Mutating a minibinder against a nuclear transport factor 2 family protein

The target was a nuclear transport factor 2 family protein from Pseudoclavibacter.

Target sequence: MPIDHDLLVHVETSLARAQDGATVRRWAHPDAIFVVPGFVLGLDDYAGALDVSEEWDRIEVEHDRTVRVGDDAVAVVSRFTGLRGDRVYRADTVSTYVDTVEGPRLVTHQHTPEWTPDDEPR

Starting minibinder sequence: RKRYHIPLTDEQRREILEFLRDTGHYERNRRNYFEYVEANDLPGEGTDEEIIQFTLMLVDWPFGLSTVEGFFAFRDKVR

The predicted pose of the binder on its target:
């Protein structure tokens, strides 16, 4: 039975909005890998980082596409935008989910960040 | 436009360097730093201070940890 990609689009948005370790642990495979600027983190490290992170004032998640990978996995590509005061963080993200007996589980999540205003000539 | 910079004590610099070296991230971030400054036509020699500030900037982006205390909270969680 194919993984429901509409479900995964909603999971991506829920993960971005929740931005806490508990929500990530609920959806993530225990061996999940998270690639963020400057670091490659396992689940415990990434969940811990979210728990100490500053909350977003606003987020937007723009779904781009899903890509089926064989029978058991789907990659979800999105555009994330997060605001904290007048600071903006924007990244293209890819998340890969595998089907398990307990439902889909996140196994990879990667950010490709855009330039920030602090480091870009205007 | 200002380069990213957080004032640090000597002790804070040492603690950040130890973390980066102990976790294996120092050399990866230094390589990425050289690519970053080259791509943006910025000066950069890859000193420890520059690598520290680059790392602080990269952590600030996704996690909003714009103070040294915030970075140490991050460090304590990913250790």
């Amino acid at each position: 039975m194919p993984i429901d990609h509409d479900l995964l689009v909603h999971v991506e948005t829920s993960l971005a909005r929740a931005q806490d370790g508990a929500t990530v642990r609920r959806w993530a495979h225990p061996d999940a890998i998270f690639v963020v600027p400057g670091f490659v983190l396992g689940l415990d490290d990434y969940a811990g980082a979210l728990d100490v992170s500053e909350e977003w004032d606003r987020i937007e998640v723009e779904h781009d596409r899903t890509v089926r990978v064989g029978d058991d996995a789907v990659a979800v590509v999105s555009r994330f935008t997060g605001l904290r005061g007048d600071r903006v963080y924007r990244a293209d993200t890819v998340s890969t989910y595998v089907d398990t007996v307990e439902g889909p589980r996140l196994v990879t999540h990667q950010h490709t960040p855009e330039w920030t205003p602090d480091d870009e000539p205007r | 436009r200002k380069r990213y910079h957080i004032p640090l004590t000597d002790e804070q610099r040492r603690e950040i360097l130890e973390f980066l070296r102990d976790t294996g991230h120092y050399e990866r971030n230094r390589r990425n730093y050289f690519e970053y400054v080259e791509a943006n036509d910025l000066p950069g020699e890859g000193t420890d201070e520059e690598i520290i500030q680059f790392t602080l900037m990269l952590v600030d982006w996704p996690f909003g940890l714009s103070t040294v205390e915030g970075f140490f909270a991050f460090r304590d969680k990913v250790r």

Every structure and binding outcome here was computed, and none was measured.

The first candidate changed the binder's Tyr4 to Lys, and predicted affinity held about level. This loop tyrosine had only brushed the target's Asp118 and Asp119. Lysine might have paired with those acids but made no lasting contact, so the starting design remained the parent sequence.

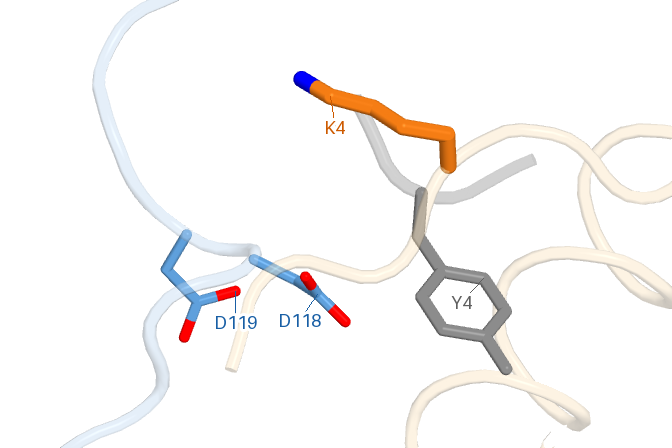
Tyr4 to Lys near target Asp118 and Asp119, with the old side chain gray, the new one orange and target residues blue. These views use one predicted model apiece and draw its polar contacts as dashes; a bond that most other predictions lack is treated as absent in the text.

Mutating Asn29 to Arg along with Asp60 to Gln lowered predicted affinity. In the binder's second helix, arginine gained a hydrogen bond to the backbone of target Gly38. In its third, neutral glutamine gave up aspartate's salt bridge to target Arg87. That loss may have outweighed the gain, though neither mutation was tried alone. Both were dropped.

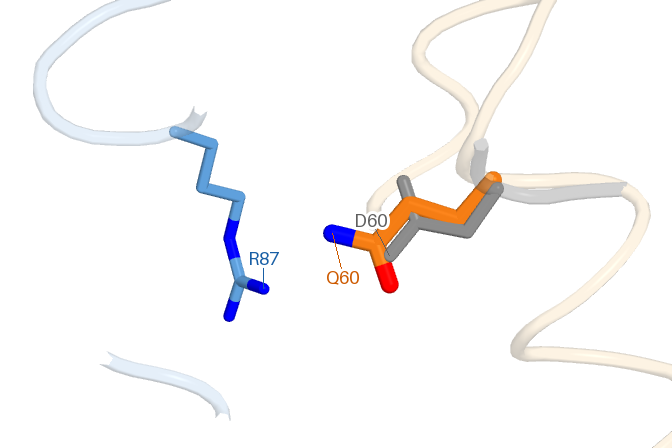
Asp60 to Gln beside target Arg87.

Leu20 to Met with His25 to Pro made little difference to predicted binding, and neither was kept. Position 20, in the binder's first helix, had no consistent target contact with either side chain. Proline rested against target Phe39, as histidine had.

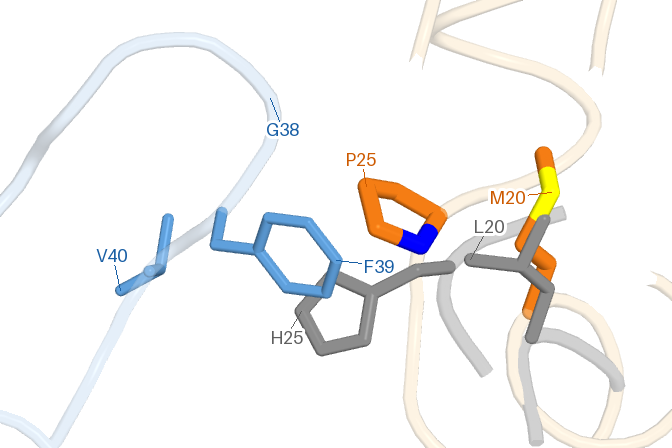
His25 to Pro and Leu20 to Met, with target Gly38, Phe39 and Val40.

With Phe63 to Lys and Gly64 to Val, predicted affinity fell sharply, and the pair was rejected. The binder's Phe63, ending the third helix, had nestled among target Val36, Tyr46, Ala49, Leu50 and Ser53. A charged lysine would probably suit that largely nonpolar site poorly, but the complex could not be modelled reliably, and either mutation could have been responsible.

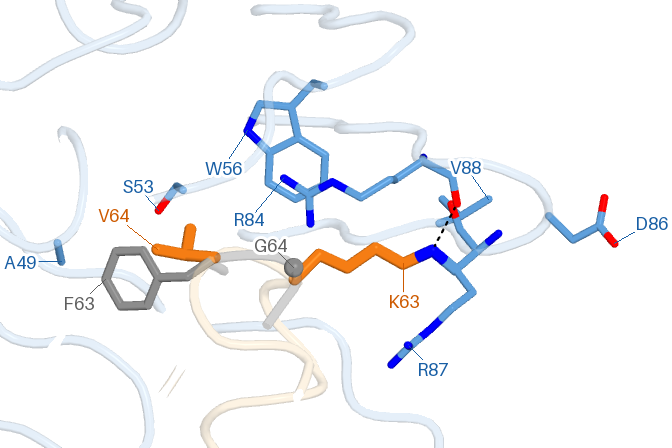
Phe63 to Lys and Gly64 to Val, with target residues including Ala49, Ser53, Trp56 and Arg84.

Pro62 to Ser was predicted to boost binding greatly. In the binder's third helix, proline had lain against target Pro37 and Tyr89 and made a backbone hydrogen bond to target Arg84, whereas serine only grazed the surface. These contacts did not explain the gain. Proline is rigid and lacks a backbone NH, so removing it may have relieved strain. This candidate became the parent sequence.

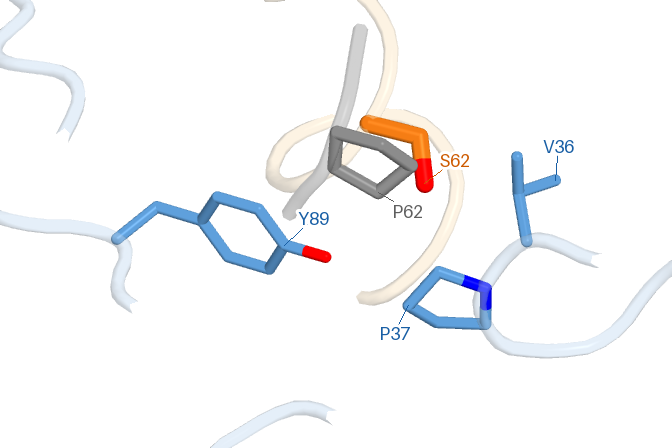
Pro62 to Ser near target Val36, Pro37 and Tyr89.

Predicted affinity barely moved when Lys77, in the binder's fourth helix, was changed to Leu. Both side chains lay against target Gly48 and Val52, suggesting that lysine's hydrocarbon stem already supplied the useful contact. Lysine stayed.

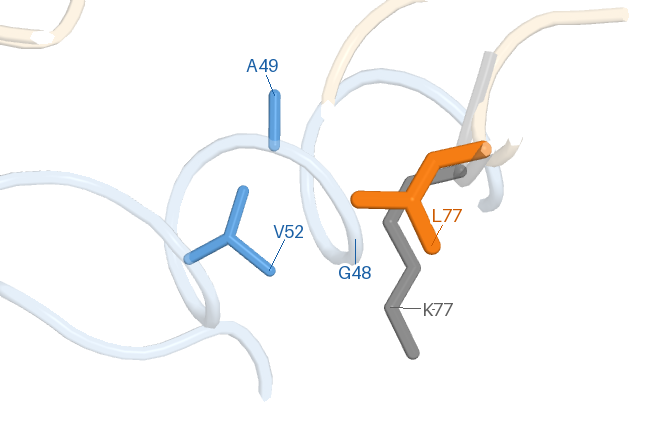
Lys77 to Leu beside target Gly48, Ala49 and Val52.

Gly64 to Ala brought a steep fall in predicted affinity and was discarded. Alanine pressed against target Glu54, Trp56 and Arg84, where the loop glycine had made only glancing contact. Meanwhile, binder Trp61 lost its backbone hydrogen bond to target Arg84. The loop may have needed glycine's small size or unusual backbone angles, which would also fit the earlier result with valine.

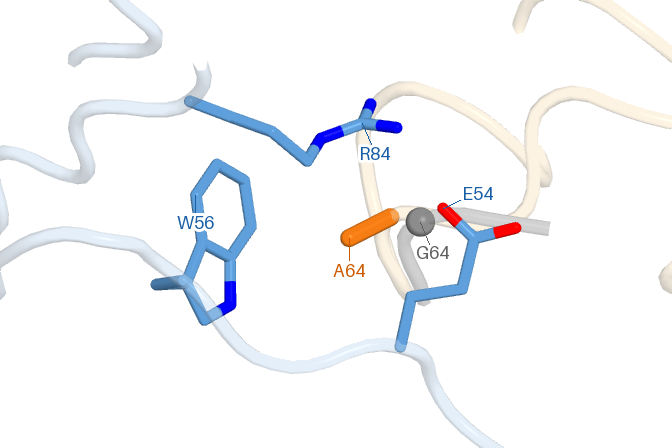
Gly64 to Ala among target Glu54, Trp56 and Arg84.

Next came Lys2 to Arg with Arg79 to Gln, and predicted affinity rose. Near the binder's N-terminus, lysine had skimmed the target's acidic tail, but arginine settled against target Glu120 in a salt bridge. Position 79 scarcely reached target Asp45 before or after. The salt bridge was a plausible cause, although the mutations were not separated. Both entered the parent sequence.

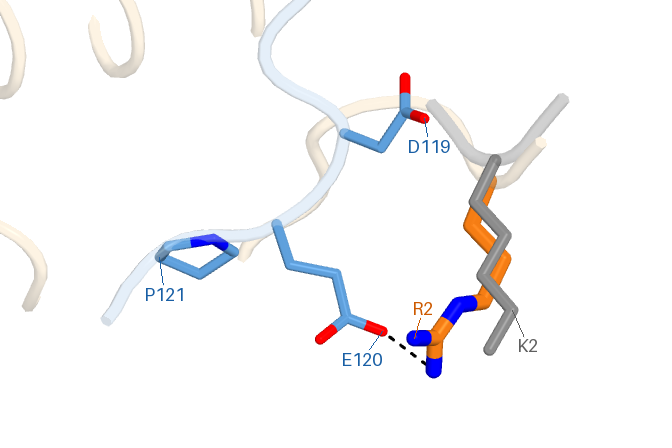
Lys2 to Arg beside target Asp119, Glu120 and Pro121.

Leu65 to Ile was predicted to diminish binding, so leucine was retained. This loop residue kept its contact with target Val52 and added target Ser53, but binder Asn40 and Trp61 lost hydrogen bonds to the target's tail. Isoleucine branches closer to the backbone and may have shifted the loop.

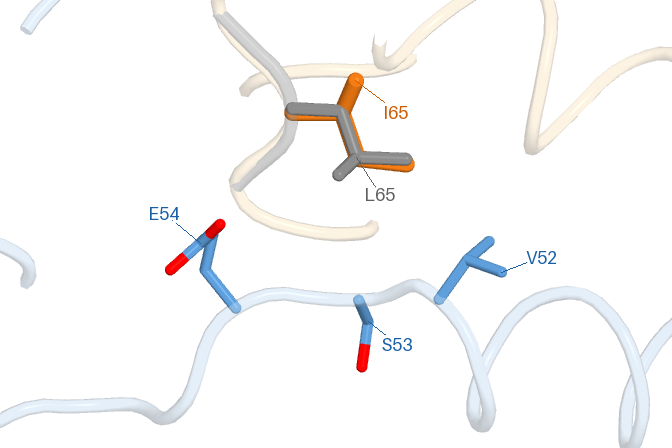
Leu65 to Ile near target Val52, Ser53 and Glu54.

Changing the binder's C-terminal Gln79 to Val left predicted affinity essentially unchanged. Glutamine's faint contact with target Asp45 disappeared, apparently at little cost, and the parent sequence stood.

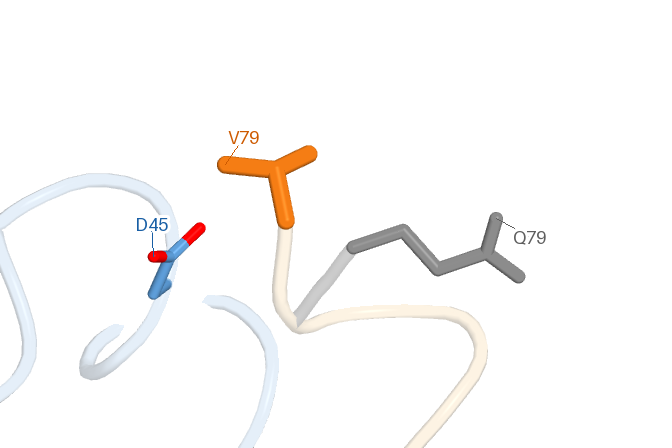
Gln79 to Val near target Asp45.

Predicted affinity fell with Asn29 to Gln, which was set aside. Asparagine had sat against target Gly38, and the longer glutamine hydrogen-bonded to that residue's backbone. Farther away, binder Arg2 traded its salt bridge with target Glu120 for one with Asp119, and binder Tyr4 lost contacts with the tail. As with arginine earlier, extra length at position 29 may have disturbed the fit despite the new bond.

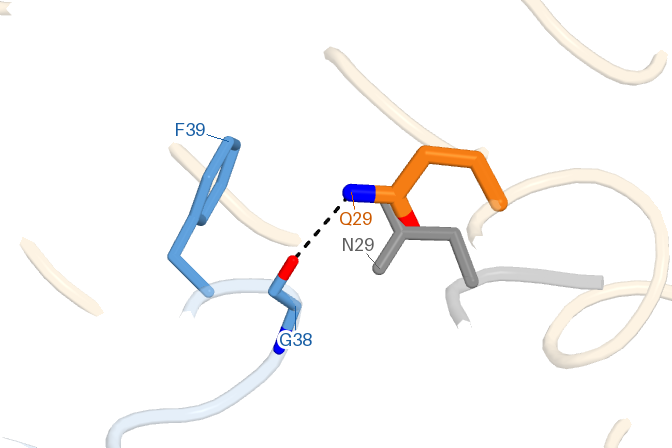
Asn29 to Gln beside target Gly38 and Phe39.

Tyr36 to Asn was predicted to diminish binding severely. From the binder's second helix, tyrosine had leaned on target Trp115 and Pro117, whose rings suit an aromatic partner. Small, polar asparagine held neither, and binder Arg1 and Tyr4 also lost tail contacts. Tyrosine, which appeared to help hold the tail in place, was kept.

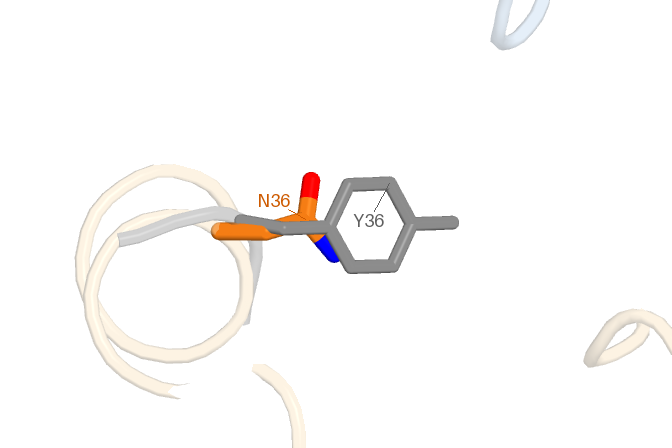
Tyr36 to Asn, with the old binder laid onto the new pose and no target residue close enough to draw.

When Ser62 was mutated to Phe, predicted affinity rose. Where serine had made little contact, the ring fitted against target Val36, Pro37, Tyr89 and His111, and the backbone hydrogen bond to target Arg84 returned. Phenylalanine probably filled this largely nonpolar pocket without proline's backbone constraints. The candidate became the new parent sequence.

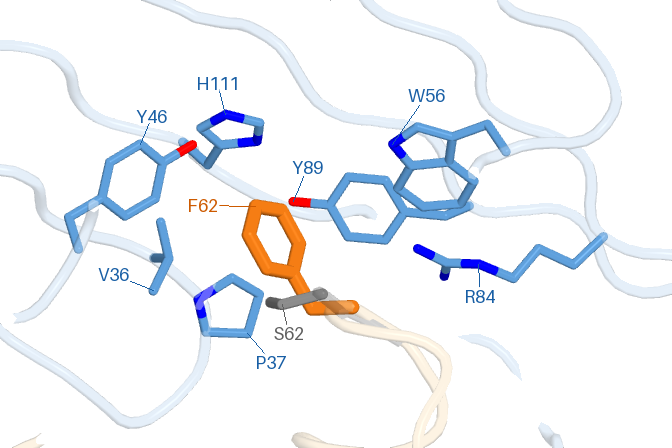
Ser62 to Phe among target residues including Val36, Pro37, Tyr89 and His111.

Arg28 to Glu reversed a charge in the binder's second helix with no clear effect on predicted binding. Glutamate kept arginine's contacts with target Gly38 and Phe39, though not Val40. Charge seemed to matter little against these uncharged residues, and arginine remained.

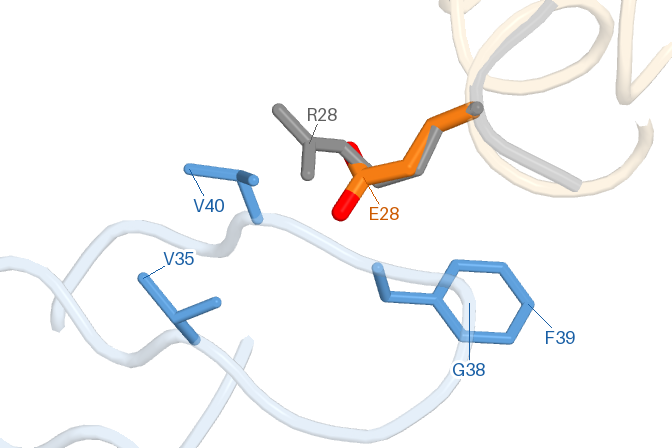
Arg28 to Glu near target Gly38, Phe39 and Val40.

Combining Phe62 to Trp with Gly64 to Ala sent predicted affinity far down, and neither was adopted. Tryptophan reached farther, touching target Trp56 and Phe80 and hydrogen-bonding to target Tyr46, while alanine again pressed on target Glu54 and Arg84. Since Gly64 to Ala alone had caused a large predicted loss, this candidate said little about tryptophan itself.

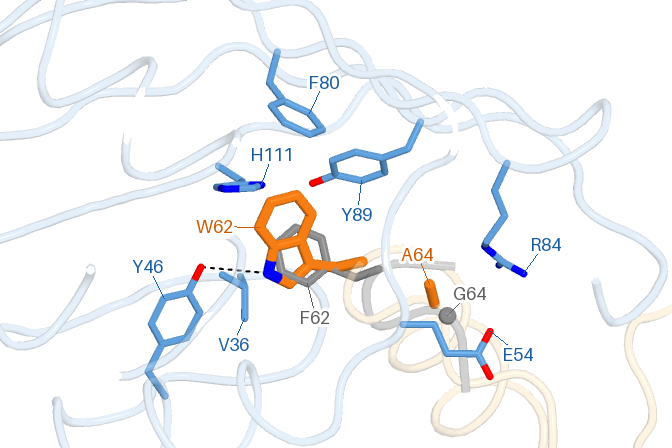
Phe62 to Trp and Gly64 to Ala, with target residues including Tyr46, Glu54, Phe80 and Arg84.

Gln79 to Asn gave about the same predicted affinity and was not carried forward. The binder's last residue now hydrogen-bonded to target Asp45 through its backbone, which worked with either side chain.

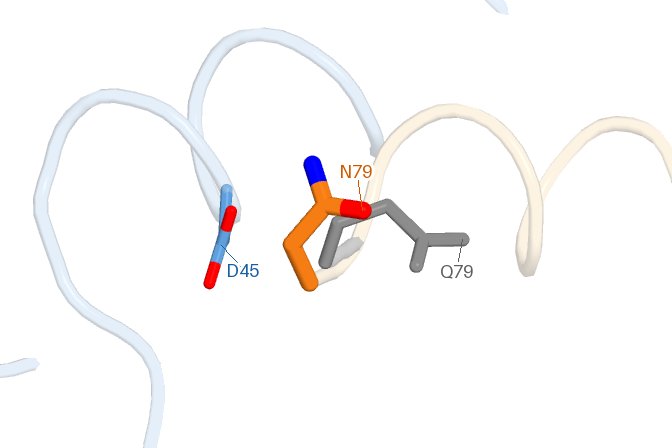
Gln79 to Asn beside target Asp45.

Mutating Ser66 to Glu diminished predicted binding, so serine stayed. This loop position already touched target Arg122, and glutamate added a salt bridge to it. However, binder Arg28 and Asn32 lost contacts around target Gly38. An exposed ion pair with the target's terminal residue may have been worth too little to offset that shift.

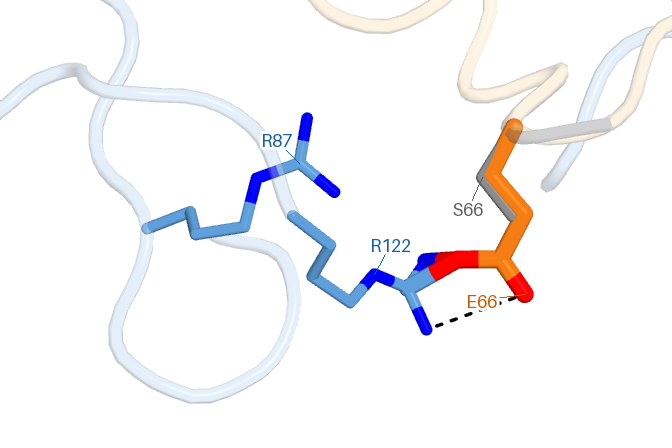
Ser66 to Glu near target Arg87 and Arg122.

With Tyr36 to Leu, predicted affinity fell, and the mutation was rejected. Leucine still met target Trp115 but no longer Pro117, and binder Tyr4 and Ile6 lost contacts farther along the tail. The drop was smaller than with asparagine, suggesting that a nonpolar side chain replaced part of what the ring provided.

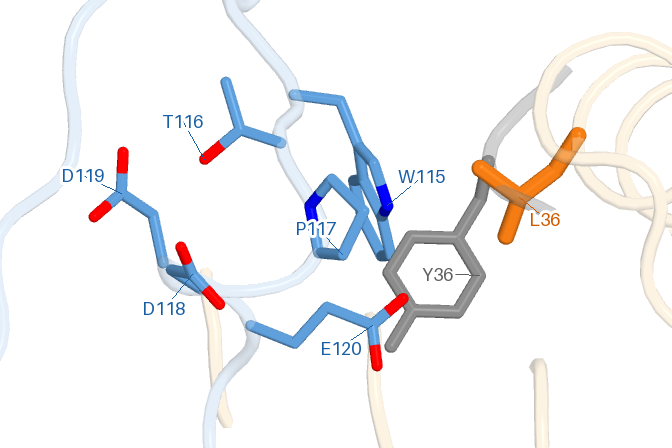
Tyr36 to Leu beside the target's tail, including Trp115 and Pro117.

Arg2 to Ser together with Tyr36 to Leu was likewise predicted to diminish binding. Serine gave up arginine's salt bridge to target Glu120, and leucine again touched target Trp115 without Pro117. Because leucine alone had already lowered predicted affinity, serine's share was unclear. Neither was kept.

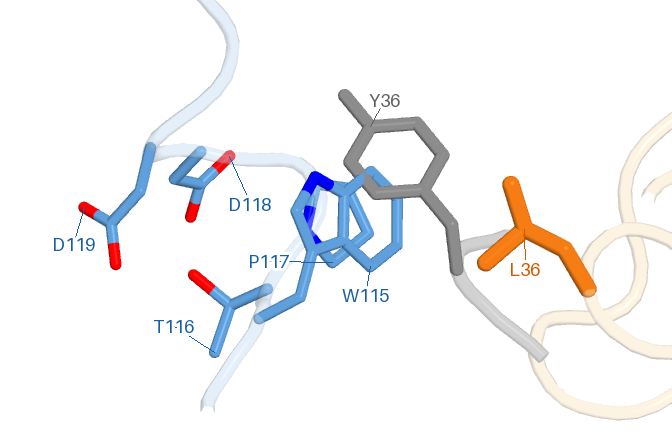
Tyr36 to Leu in the double mutant, near target Trp115, Thr116 and Pro117.

The best design overall was the candidate that introduced Phe62. It differed from the start by Lys2 to Arg, Pro62 to Phe and Arg79 to Gln, and its predicted affinity was far higher, with a confidently modelled interface.

Final minibinder sequence: RRRYHIPLTDEQRREILEFLRDTGHYERNRRNYFEYVEANDLPGEGTDEEIIQFTLMLVDWFFGLSTVEGFFAFRDKVQ

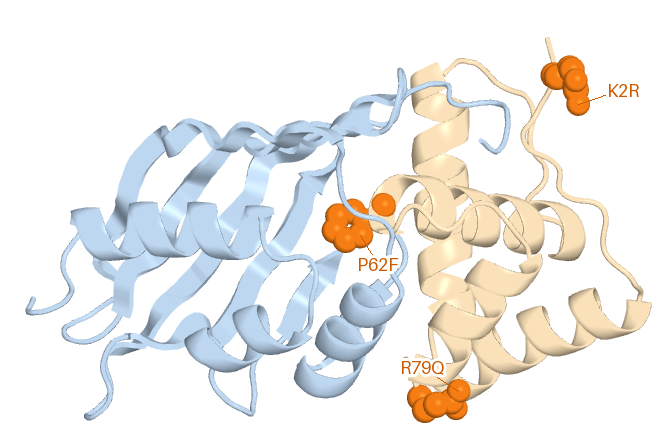
The whole final complex, with the target pale blue, the binder pale orange and side chains that differ from the start as orange spheres.

Against this target, the predictions favored an aromatic cluster at the end of the binder's third helix. Phe62 filled the pocket at target Val36, Pro37, Tyr89 and His111, and Phe63 lay against target Tyr46, Ala49 and Leu50. Binder Trp61, never mutated, contacted target Tyr89, Pro113 and Trp115. Just beyond the cluster, the predictions strongly favored glycine at position 64, and preferred leucine to isoleucine at 65.

They also favored an aromatic Tyr36 against target Trp115 and Pro117, and a short Asn29 at target Gly38. Arg2 facing target Glu120 and Asp60 facing target Arg87 looked useful, though the evidence came from paired mutations. Positions 28, 77 and 79 tolerated the changes tried.

The predictions argued against proline at position 62, a side chain at 64, smaller residues at 36, longer ones at 29 and glutamate at 66. A new hydrogen bond or salt bridge was not enough to raise predicted affinity when contacts elsewhere gave way.